# Designing an antibody Fv against a DUF7668 domain

The site on this DUF7668 domain-containing protein from Pseudomonadota poses a problem of mixed chemistry. Acidic side chains lie among exposed aromatic and aliphatic groups, with a few basic ones nearby, so a binder has to cover nonpolar surface without stranding charges. All structures and outcomes here are computed from models of the interface, and none is measured.

Target sequence: MLKYCFHITPVSKDSEKQSLIPTAWRGVLTAIVDSIARGECEKLAEIPGVRPIADSKCREIYKNVEDYGVRLVELPEATWNTSACQWMEGYWEVLVDLFSEEEGASDLALNVRVYEAGLDYSFEVRAIYVP

Starting Fv: VH: DVQLQESGPSLVKPSQTLSLTCSVTGDEDDDDKWSWIRKFPGNRLEYMGYVFLPRVKSYNPSLKSRISITRDTSKNQYYLDLNSVTTEDTATYYCANFYFDYWGQGTLVTVSA VL: DIVLTQSPATLSVTPGNSVSLSCRASQSVKRYHHWYQQKSHESPRLLIKAASNRDSGIPSRFSGSGSGTDFTLSINSVETEDFGMYFCQQLRRGGRTFGGGTKLEIK

Here is the predicted structure of the unmutated complex.
């Protein structure tokens, strides 16, 4: 019997350093990006752990992507090599590097805040923009 | 409505540290990512930098060894520190939001002996 | 580093006439490009974002075009309130640089 979990990134509360995205959050973050790429931002709260988002916030997100003139694609595994988070004493600020049909790796990033919620996490979608 | 106001000394001596504050009102804590820009007497604009995460920041390489941008979330304020100033640092200093659609009024800082 | 070169440095125009301002990038900035207006004693004002999208409240006589390395700001039928400095900016990751500016002045 072997085991191993290759490339597991743990959750860290080190406010002195940024970290790669914890493996435990990657499924939810992927679902968020994929929903936005499909034009389904208004349905983000249907993803387990994702906080409700105002329609006006979704309109801002779509406008920022449209202003950049690209079409977002579903989130590839490559994002986990560059995307980052940092503990902020009560939540993590998260940046997920996005990809587009025109560019591959885009200058755009998704900003999410992650909170502890009992034994799980909750996710607040904040913005898409160029950091 | 978001409003930004720069404050700090109008005169700084060479070799000292220039310290400025950007006070933000009307933004309850959405998109609280702020940048510093300066305008030299010849009307040249220079992007100085921003901070997004406490440790995730982007500084203009020409300033990298001298600049620090920090925030105090309890006061909704952002700070610019520029070390070892010379007369070449005389400029009007602006803070602006990350999308550059909100700018402060600007504050003129003269570096002179 | 990406260098933005604006031309001309100064442009004299009679109100009512139309003008075009040029901004060239030393390498492609795609559409990550903004235009700003700055009048005397005022802060910069965002006019055009993402090369061609007017910011809220900007009059329709302002328009932007281009992508990659060549960008143009057009002002149809210049009004007296339009005189001042115009700056371009690139926003690719790793840098945010401004062009040297074009001064629009009354002829």
């Amino acid at each position: 019997m072997l085991k191993y979990c290759f490339h597991i990134t743990p959750v860290s509360k080190d406010s002195e350093k940024q970290s790669l995205i914890p493996t435990a959050w990657r499924g939810v973050l992927t679902a968020i990006v994929d929903s936005i790429a499909r034009g389904e931002c208004e349905k983000l709260a249907e993803i387990p752990g994702v906080r409700p988002i105002a329609d006006s916030k979704c309109r801002e997100i779509y406008k920022n992507v449209e202003d950049y003139g690209v079409r977002l694609v579903e989130l590839p595994e490559a994002t986990w090599n560059t995307s980052a988070c940092q503990w902020m004493e009560g939540y993590w600020e998260v940046l997920v590097d996005l990809f587009s049909e025109e560019e591959g790796a885009s200058d755009l990033a998704l900003n999410v805040r992650v909170y502890e919620a009992g034994l799980d996490y909750s996710f607040e979608v904040r913005a898409i923009y160029v950091p | 409505d978001v409003q930004l106001q720069e404050s700090g000394p109008s005169l700084v001596k060479p070799s000292q540290t220039l310290s400025l504050t950007c006070s933000v009102t009307g933004d309850e804590d959405d998109d609280d990512k702020w940048s510093w820009i300066r305008k030299f007497p010849g009307n040249r604009l220079e992007y100085m930098g921003y901070v997004f995460l406490p440790r995730v920041k982007s500084y203009n390489p020409s300033l990298k060894s001298r600049i620090s941008i920090t925030r105090d979330t309890s006061k909704n304020q952002y700070y610019l520190d520029l070390n070892s100033v010379t007369t070449e640092d005389t400029a009007t200093y602006y803070c602006a939001n990350f999308y550059f659609d909100y700018w402060g009024q600007g504050t003129l800082v003269t570096v002179s002996a | 580093d990406i260098v933005l070169t604006q031309s001309p440095a100064t442009l004299s125009v009679t109100p009512g006439n139309s003008v075009s301002l040029s901004c060239r990038a030393s390498q492609s900035v795609k559409r990550y490009h903004h235009w700003y207006q700055q009048k005397s004693h005022e802060s910069p004002r965002l006019l055009i974002k993402a090369a061609s999208n007017r910011d809220s409240g900007i009059p329709s006589r302002f328009s932007g075009s281009g992508s990659g390395t060549d960008f143009t700001l057009s002002i149809n039928s210049v009004e007296t309130e339009d005189f001042g400095m115009y700056f371009c900016q690139q926003l690719r990751r790793g840098g945010r640089t401004f062009g040297g500016g074009t001064k629009l002045e009354i002829k």

Numbering is sequential along each chain. Binder residues are marked heavy or light, and unmarked residues are the target's. Each round mutates the best design so far, called the reference.

Round 1. Heavy D32L + heavy F52L is predicted to leave the binder holding the target less tightly. In the reference, heavy D32 forms a salt bridge with R113, and heavy F52 lies against L95, N111 and Y129. The pair removes a charge and an aromatic ring, but the variant cannot be placed reliably, so the cost is hard to assign.

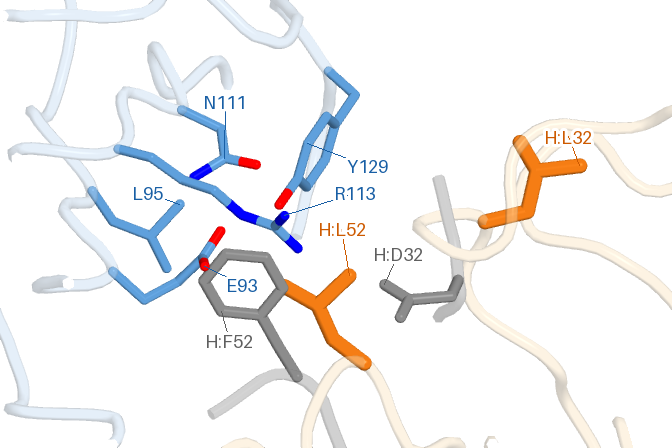
Heavy D32L + heavy F52L near target E93, L95, N111, R113 and Y129, with old side chains gray, new ones orange and target residues blue. The close-ups each come from a single predicted structure, whose polar contacts are dashed; a bond that most other predictions lack is treated as absent in the text.

Round 2. With heavy V56N + heavy F98Y, the binder is predicted to bind worse. Heavy V56 rests on Q18, and heavy F98 covers Y129, V130 and P131. Both mutations bring polar groups to packing positions, possibly at a cost in desolvation, though the new pose is too uncertain to tell.

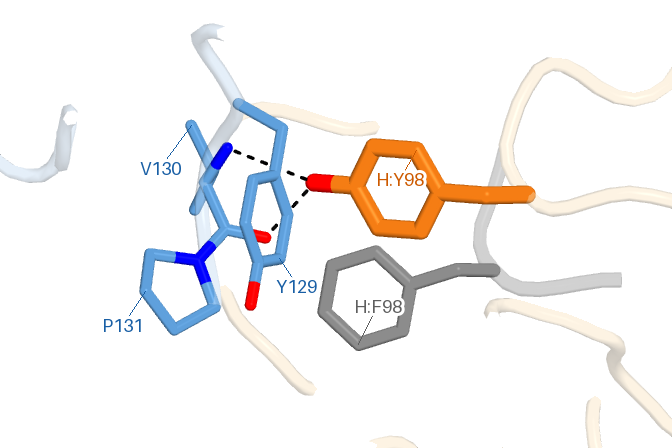
Heavy F98Y beside target Y129, V130 and P131.

Round 3. For heavy Y99P + light R92G, computed binding is far weaker than the reference's. Heavy Y99 only grazes N64, A127 and Y129, while light R92 pairs with D107. Glycine cannot make that salt bridge, and proline may distort CDR-H3. Again no dependable pose emerges.

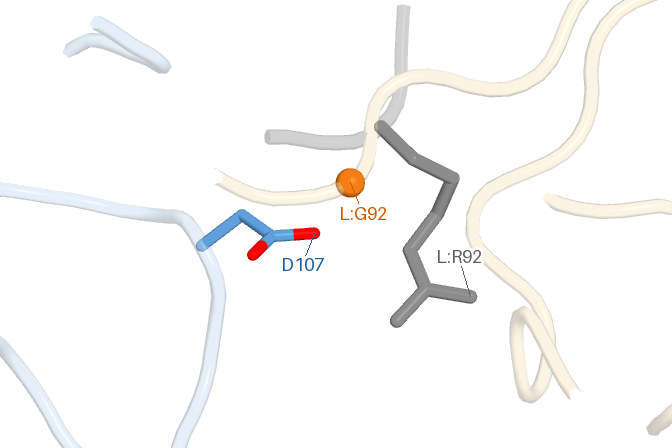
Light R92G beside target D107.

Round 4. Heavy R55H + light R93Y is expected to loosen binding a great deal. Heavy R55 pairs with E16 and touches Q86; light R93 pairs with D97 and hydrogen-bonds to the backbone of D107 and L108. The variant's placement is unresolved, but losing two cations that face carboxylates is a plausible cause.

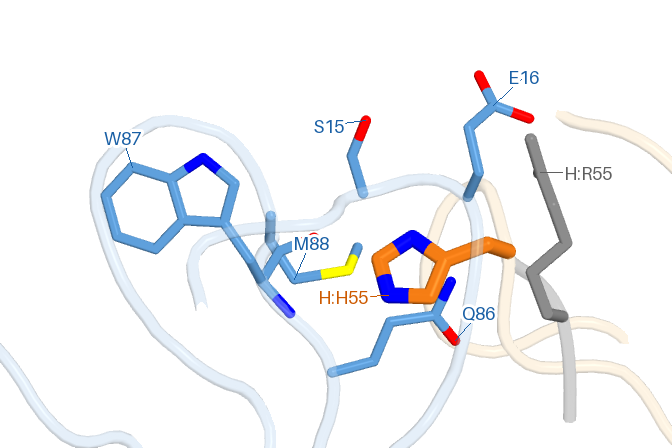
Heavy R55H near target E16, Q86 and M88, with the variant laid onto the earlier design's pose.

Round 5. As for heavy Y50W + heavy F52M, predicted binding ends up about as before. Tryptophan keeps the contact with P131, while methionine gives up L95 and only brushes E93, N111 and Y129. Heavy Y99 gains a hydrogen bond to N64, and heavy R55 loses its E16 salt bridge. Gains and losses may cancel, and the reference stays.

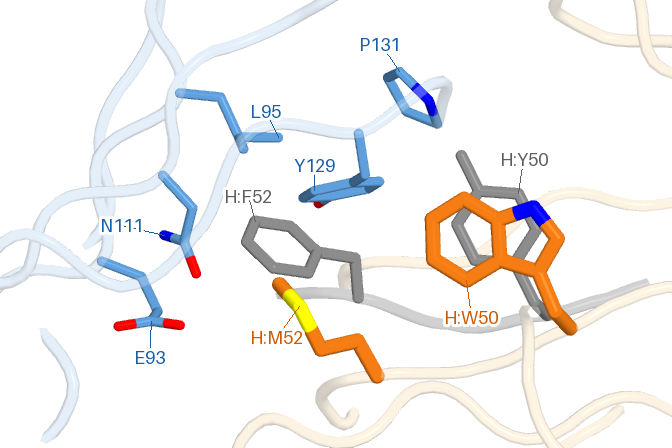
Heavy Y50W + heavy F52M among target E93, L95, N111, Y129 and P131.

Round 6. The heavy P54L + light Y32M variant has stronger computed binding than the reference. Heavy P54 touched M88, whereas the leucine settles against Q86. Light M32 keeps the tyrosine's contact with Y68 and adds V130, and light R31 gains a salt bridge to D67. More flexible nonpolar side chains may let the Fv seat better, even though heavy R55 loses its E16 salt bridge and heavy D32 nears the like-charged E93. Both mutations are carried forward.

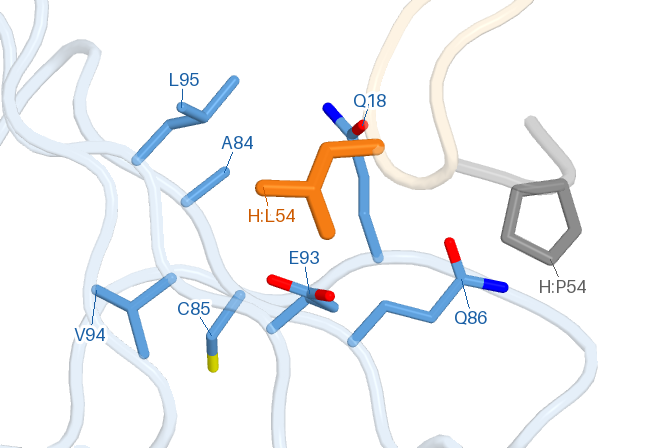
Heavy P54L near target Q18, Q86, E93 and L95, with the earlier binder laid onto the new pose.

Round 7. Heavy F52L + light M32K leaves modelled binding much weaker. Heavy F52 was covering L95, and light M32 lay against Y68 and V130. Lysine would put a charge on that largely nonpolar patch, but with no trustworthy pose, and heavy F52L also present in round 1, either could be responsible.

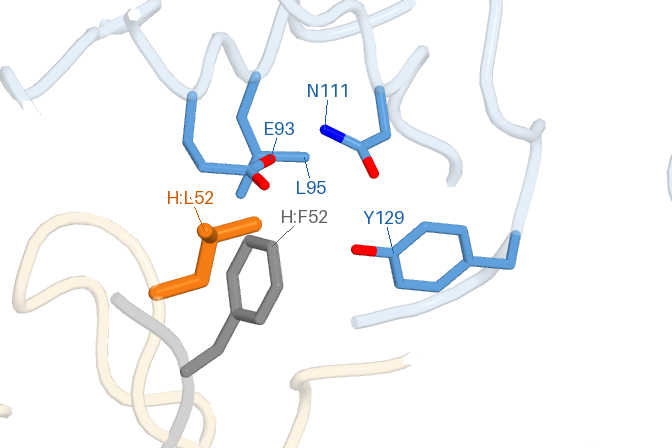
Heavy F52L near target E93, L95, N111 and Y129.

Round 8. With heavy L54I + light M32Q, the binder is expected to bind worse. Isoleucine stays against Q86 and adds a backbone hydrogen bond. Glutamine keeps Y68 and bonds to its backbone but lets go of V130, and light R31 no longer lies against D67. The extra hydrogen bonds apparently fail to repay the lost packing.

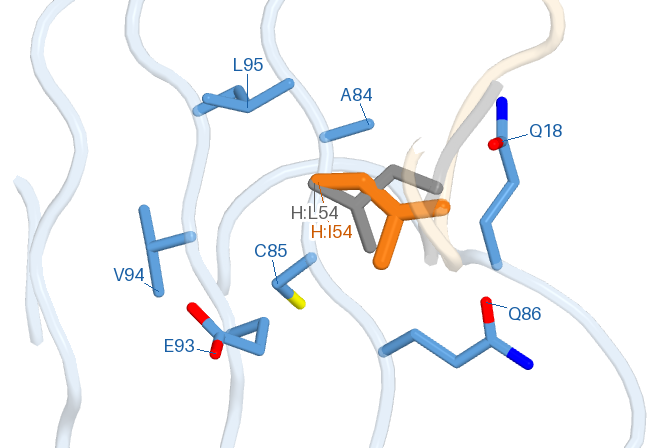
Heavy L54I near target Q18, Q86, E93 and L95.

Round 9. For heavy Y99E + light G94Y, predicted binding is far stronger than the reference's. Heavy position 99 makes no lasting contact before or after, and light 94 goes from none to skimming D107, so direct contacts explain little. Nearby, light R92 gains a hydrogen bond to the Y68 backbone, light R93 pairs with D107, and light M32 trades V130 for D67. Replacing glycine may steady CDR-L3, though the pair is not separated. This becomes the reference.

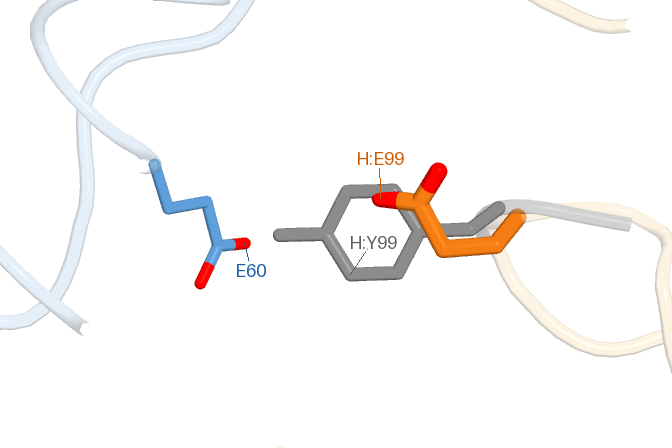
Heavy Y99E with target E60.

Round 10. Heavy L54I + light R96I is predicted to weaken binding sharply. In this reference, heavy L54 nestles among C85, Q86, E93, V94 and L95 and bonds through its backbone to Q18; isoleucine retains only Q86. Light I96 loses the arginine's hydrogen bond to the V130 backbone. Together with round 8, this suggests that a β-branched side chain fits heavy 54 poorly, although it is never tested alone.

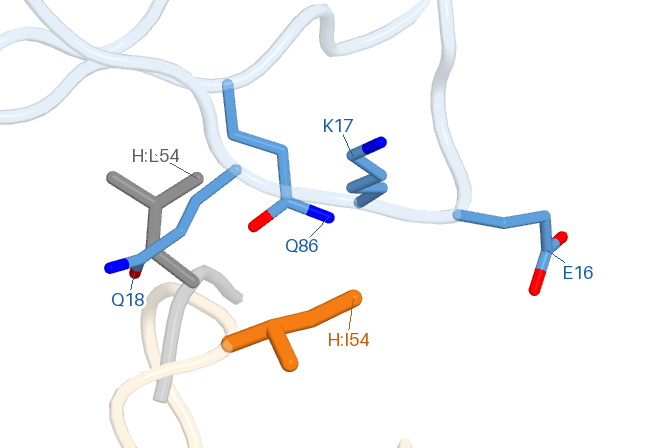
Heavy L54I near target E16, K17, Q18 and Q86, with the earlier binder laid onto the new pose.

Round 11. As for heavy F52T + light R31S, the binder ends up with poorer predicted binding. Threonine no longer reaches L95. Serine gives up the arginine's salt bridge, packing and backbone hydrogen bond with D67. Relief of the repulsion between light R31 and K63, and a new contact from heavy K57 to L95, seem too little to compensate.

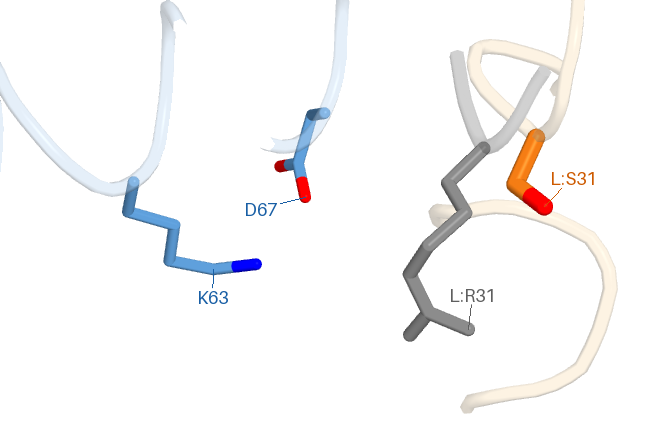
Light R31S beside target K63 and D67.

Round 12. The heavy D32L + light L91H variant is computed to bind more strongly than the reference. Heavy D32 has by now no persistent partner, and leucine just reaches Y91 and E93. Light L91 grazed V130, while histidine sits against it and hydrogen-bonds to the P131 backbone. Heavy F98 gains contact with P131, though light R96 loses its bond to V130. Heavy D32L may be affordable here because, unlike in round 1, it breaks no salt bridge. Both mutations join the reference.

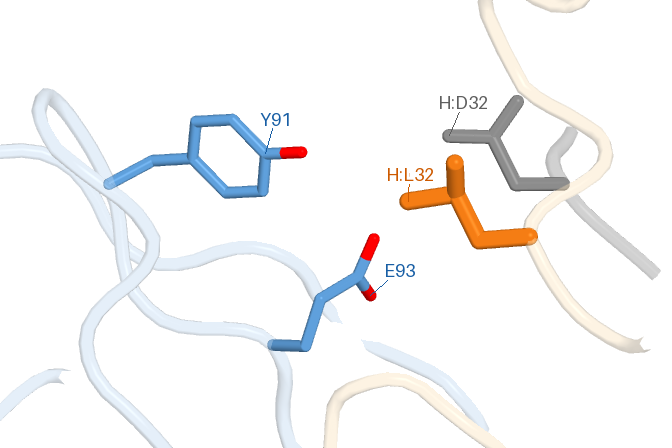
Heavy D32L beside target Y91 and E93.

Round 13. Heavy R55G + heavy S58N is expected to leave the binder holding on far less tightly. Heavy R55 only brushes Q18 and Q86, and neither new residue nor heavy S58 engages the target, so local contacts do not explain the drop. Light R31 and light M32 lose interactions with D67, hinting that a change in CDR-H2 shifts the whole Fv.

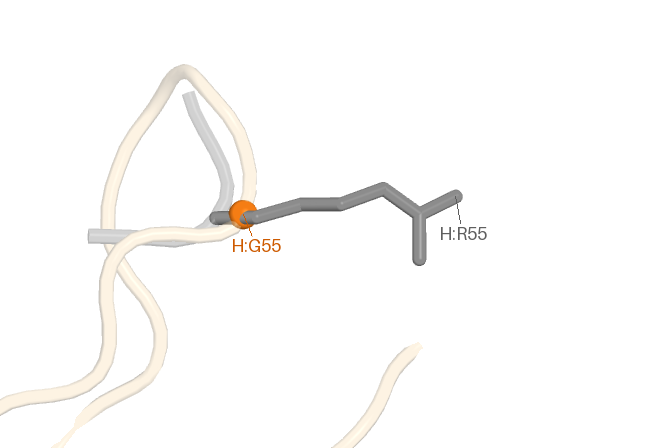
Heavy R55G, with the earlier binder laid onto the new pose and no target residue close enough to draw.

Round 14. With heavy L53N + light R92G, predicted binding is much worse. Asparagine exchanges a faint contact with Q86 for packing against M88 and a hydrogen bond to Y91. Glycine, however, loses the arginine's packing against Y68, its bond to that backbone and its salt bridge to E103. The contacts with D67 thin out too, and these losses presumably dominate.

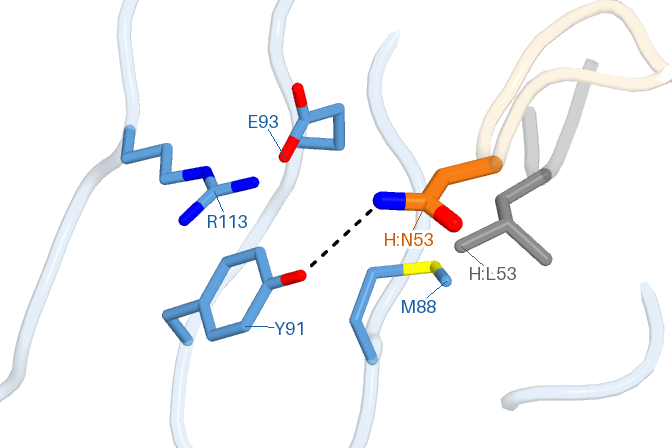
Heavy L53N among target M88, Y91, E93 and R113.

Round 15. For light K30R + light R92G, computed binding is far below the reference's. Light R30 keeps the lysine's hydrogen bond to the G69 backbone and picks up E103, but neither mutated position now covers Y68. Light R31 also loses its D67 salt bridge. Supplying a cation to E103 from another loop appears insufficient.

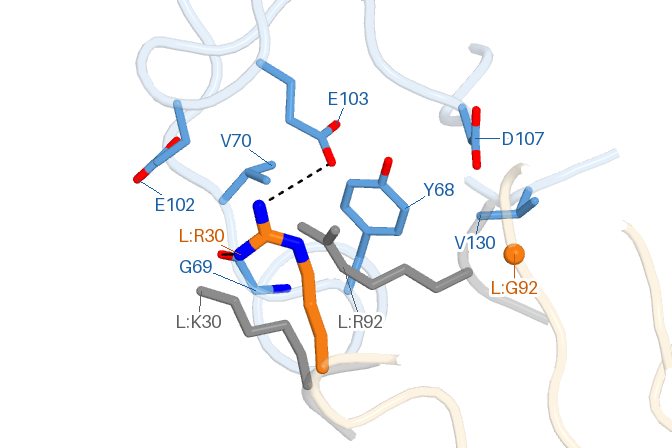
Light K30R + light R92G near target Y68, G69, E103 and D107.

Round 16. Heavy R55G + light R92G is predicted to reduce binding greatly. Heavy G55 replaces a glancing contact with a backbone hydrogen bond to Q18, while light G92 again abandons Y68 and E103. Every variant carrying either glycine falls far behind, which suggests that both arginines matter, although neither is removed alone.

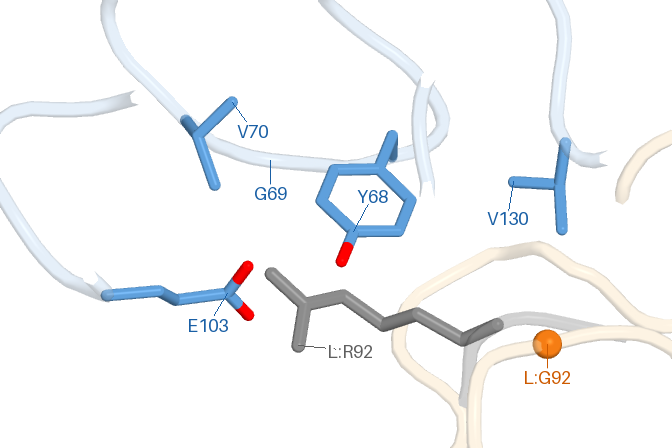
Light R92G near target Y68, G69, V70, E103 and V130.

Round 17. As for heavy D30I + light R92H, the binder is predicted to bind worse. Isoleucine only skims R113, where the aspartate made a salt bridge. Histidine preserves the packing and backbone hydrogen bond with Y68 but loses E103. Retaining Y68 may be why the drop is smaller than in the light R92G variants, while the two broken ion pairs could explain the deficit.

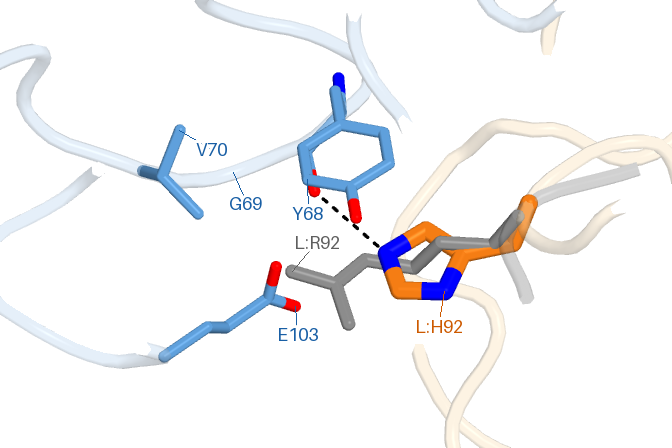
Light R92H near target Y68, G69, V70 and E103.

The best design overall comes from round 12. It carries heavy D32L + P54L + Y99E and light Y32M + L91H + G94Y, and it is predicted to bind far better than the start, with a confidently modelled interface.

Final Fv: VH: DVQLQESGPSLVKPSQTLSLTCSVTGDEDDDLKWSWIRKFPGNRLEYMGYVFLLRVKSYNPSLKSRISITRDTSKNQYYLDLNSVTTEDTATYYCANFEFDYWGQGTLVTVSA VL: DIVLTQSPATLSVTPGNSVSLSCRASQSVKRMHHWYQQKSHESPRLLIKAASNRDSGIPSRFSGSGSGTDFTLSINSVETEDFGMYFCQQHRRYGRTFGGGTKLEIK

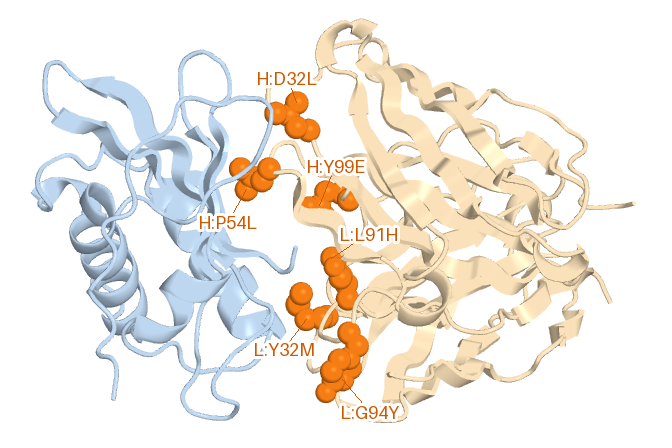
The final complex, with the target pale blue, the binder pale orange and side chains that differ from the start as orange spheres.

The predictions favor long, basic light-chain side chains facing the target's acids: light R31 at D67, light R92 at E103 and Y68, and light R93 at E103 and D107. Light K30 and a nonpolar light M32 help enclose Y68, light H91 offers both a ring to V130 and a hydrogen bond to the P131 backbone, and light Y94 bonds through its backbone to D107.

On the heavy chain, they favor aromatic rings at heavy Y50 and heavy F98 over the Y129–P131 stretch, a large hydrophobe at heavy 52 near L95, leucine at heavy 54 against Q86, and an acid at heavy 30 for R113. Heavy K33 also rests on Y129, and heavy R55 and heavy E99 are worth keeping despite little direct contact.

Since all mutations come in pairs, these preferences remain inferences. The models argue against glycine at heavy 55 or light 92, β-branching at heavy 54, lysine or glutamine at light 32, and any change that loosens the light chain's hold on D67 and Y68.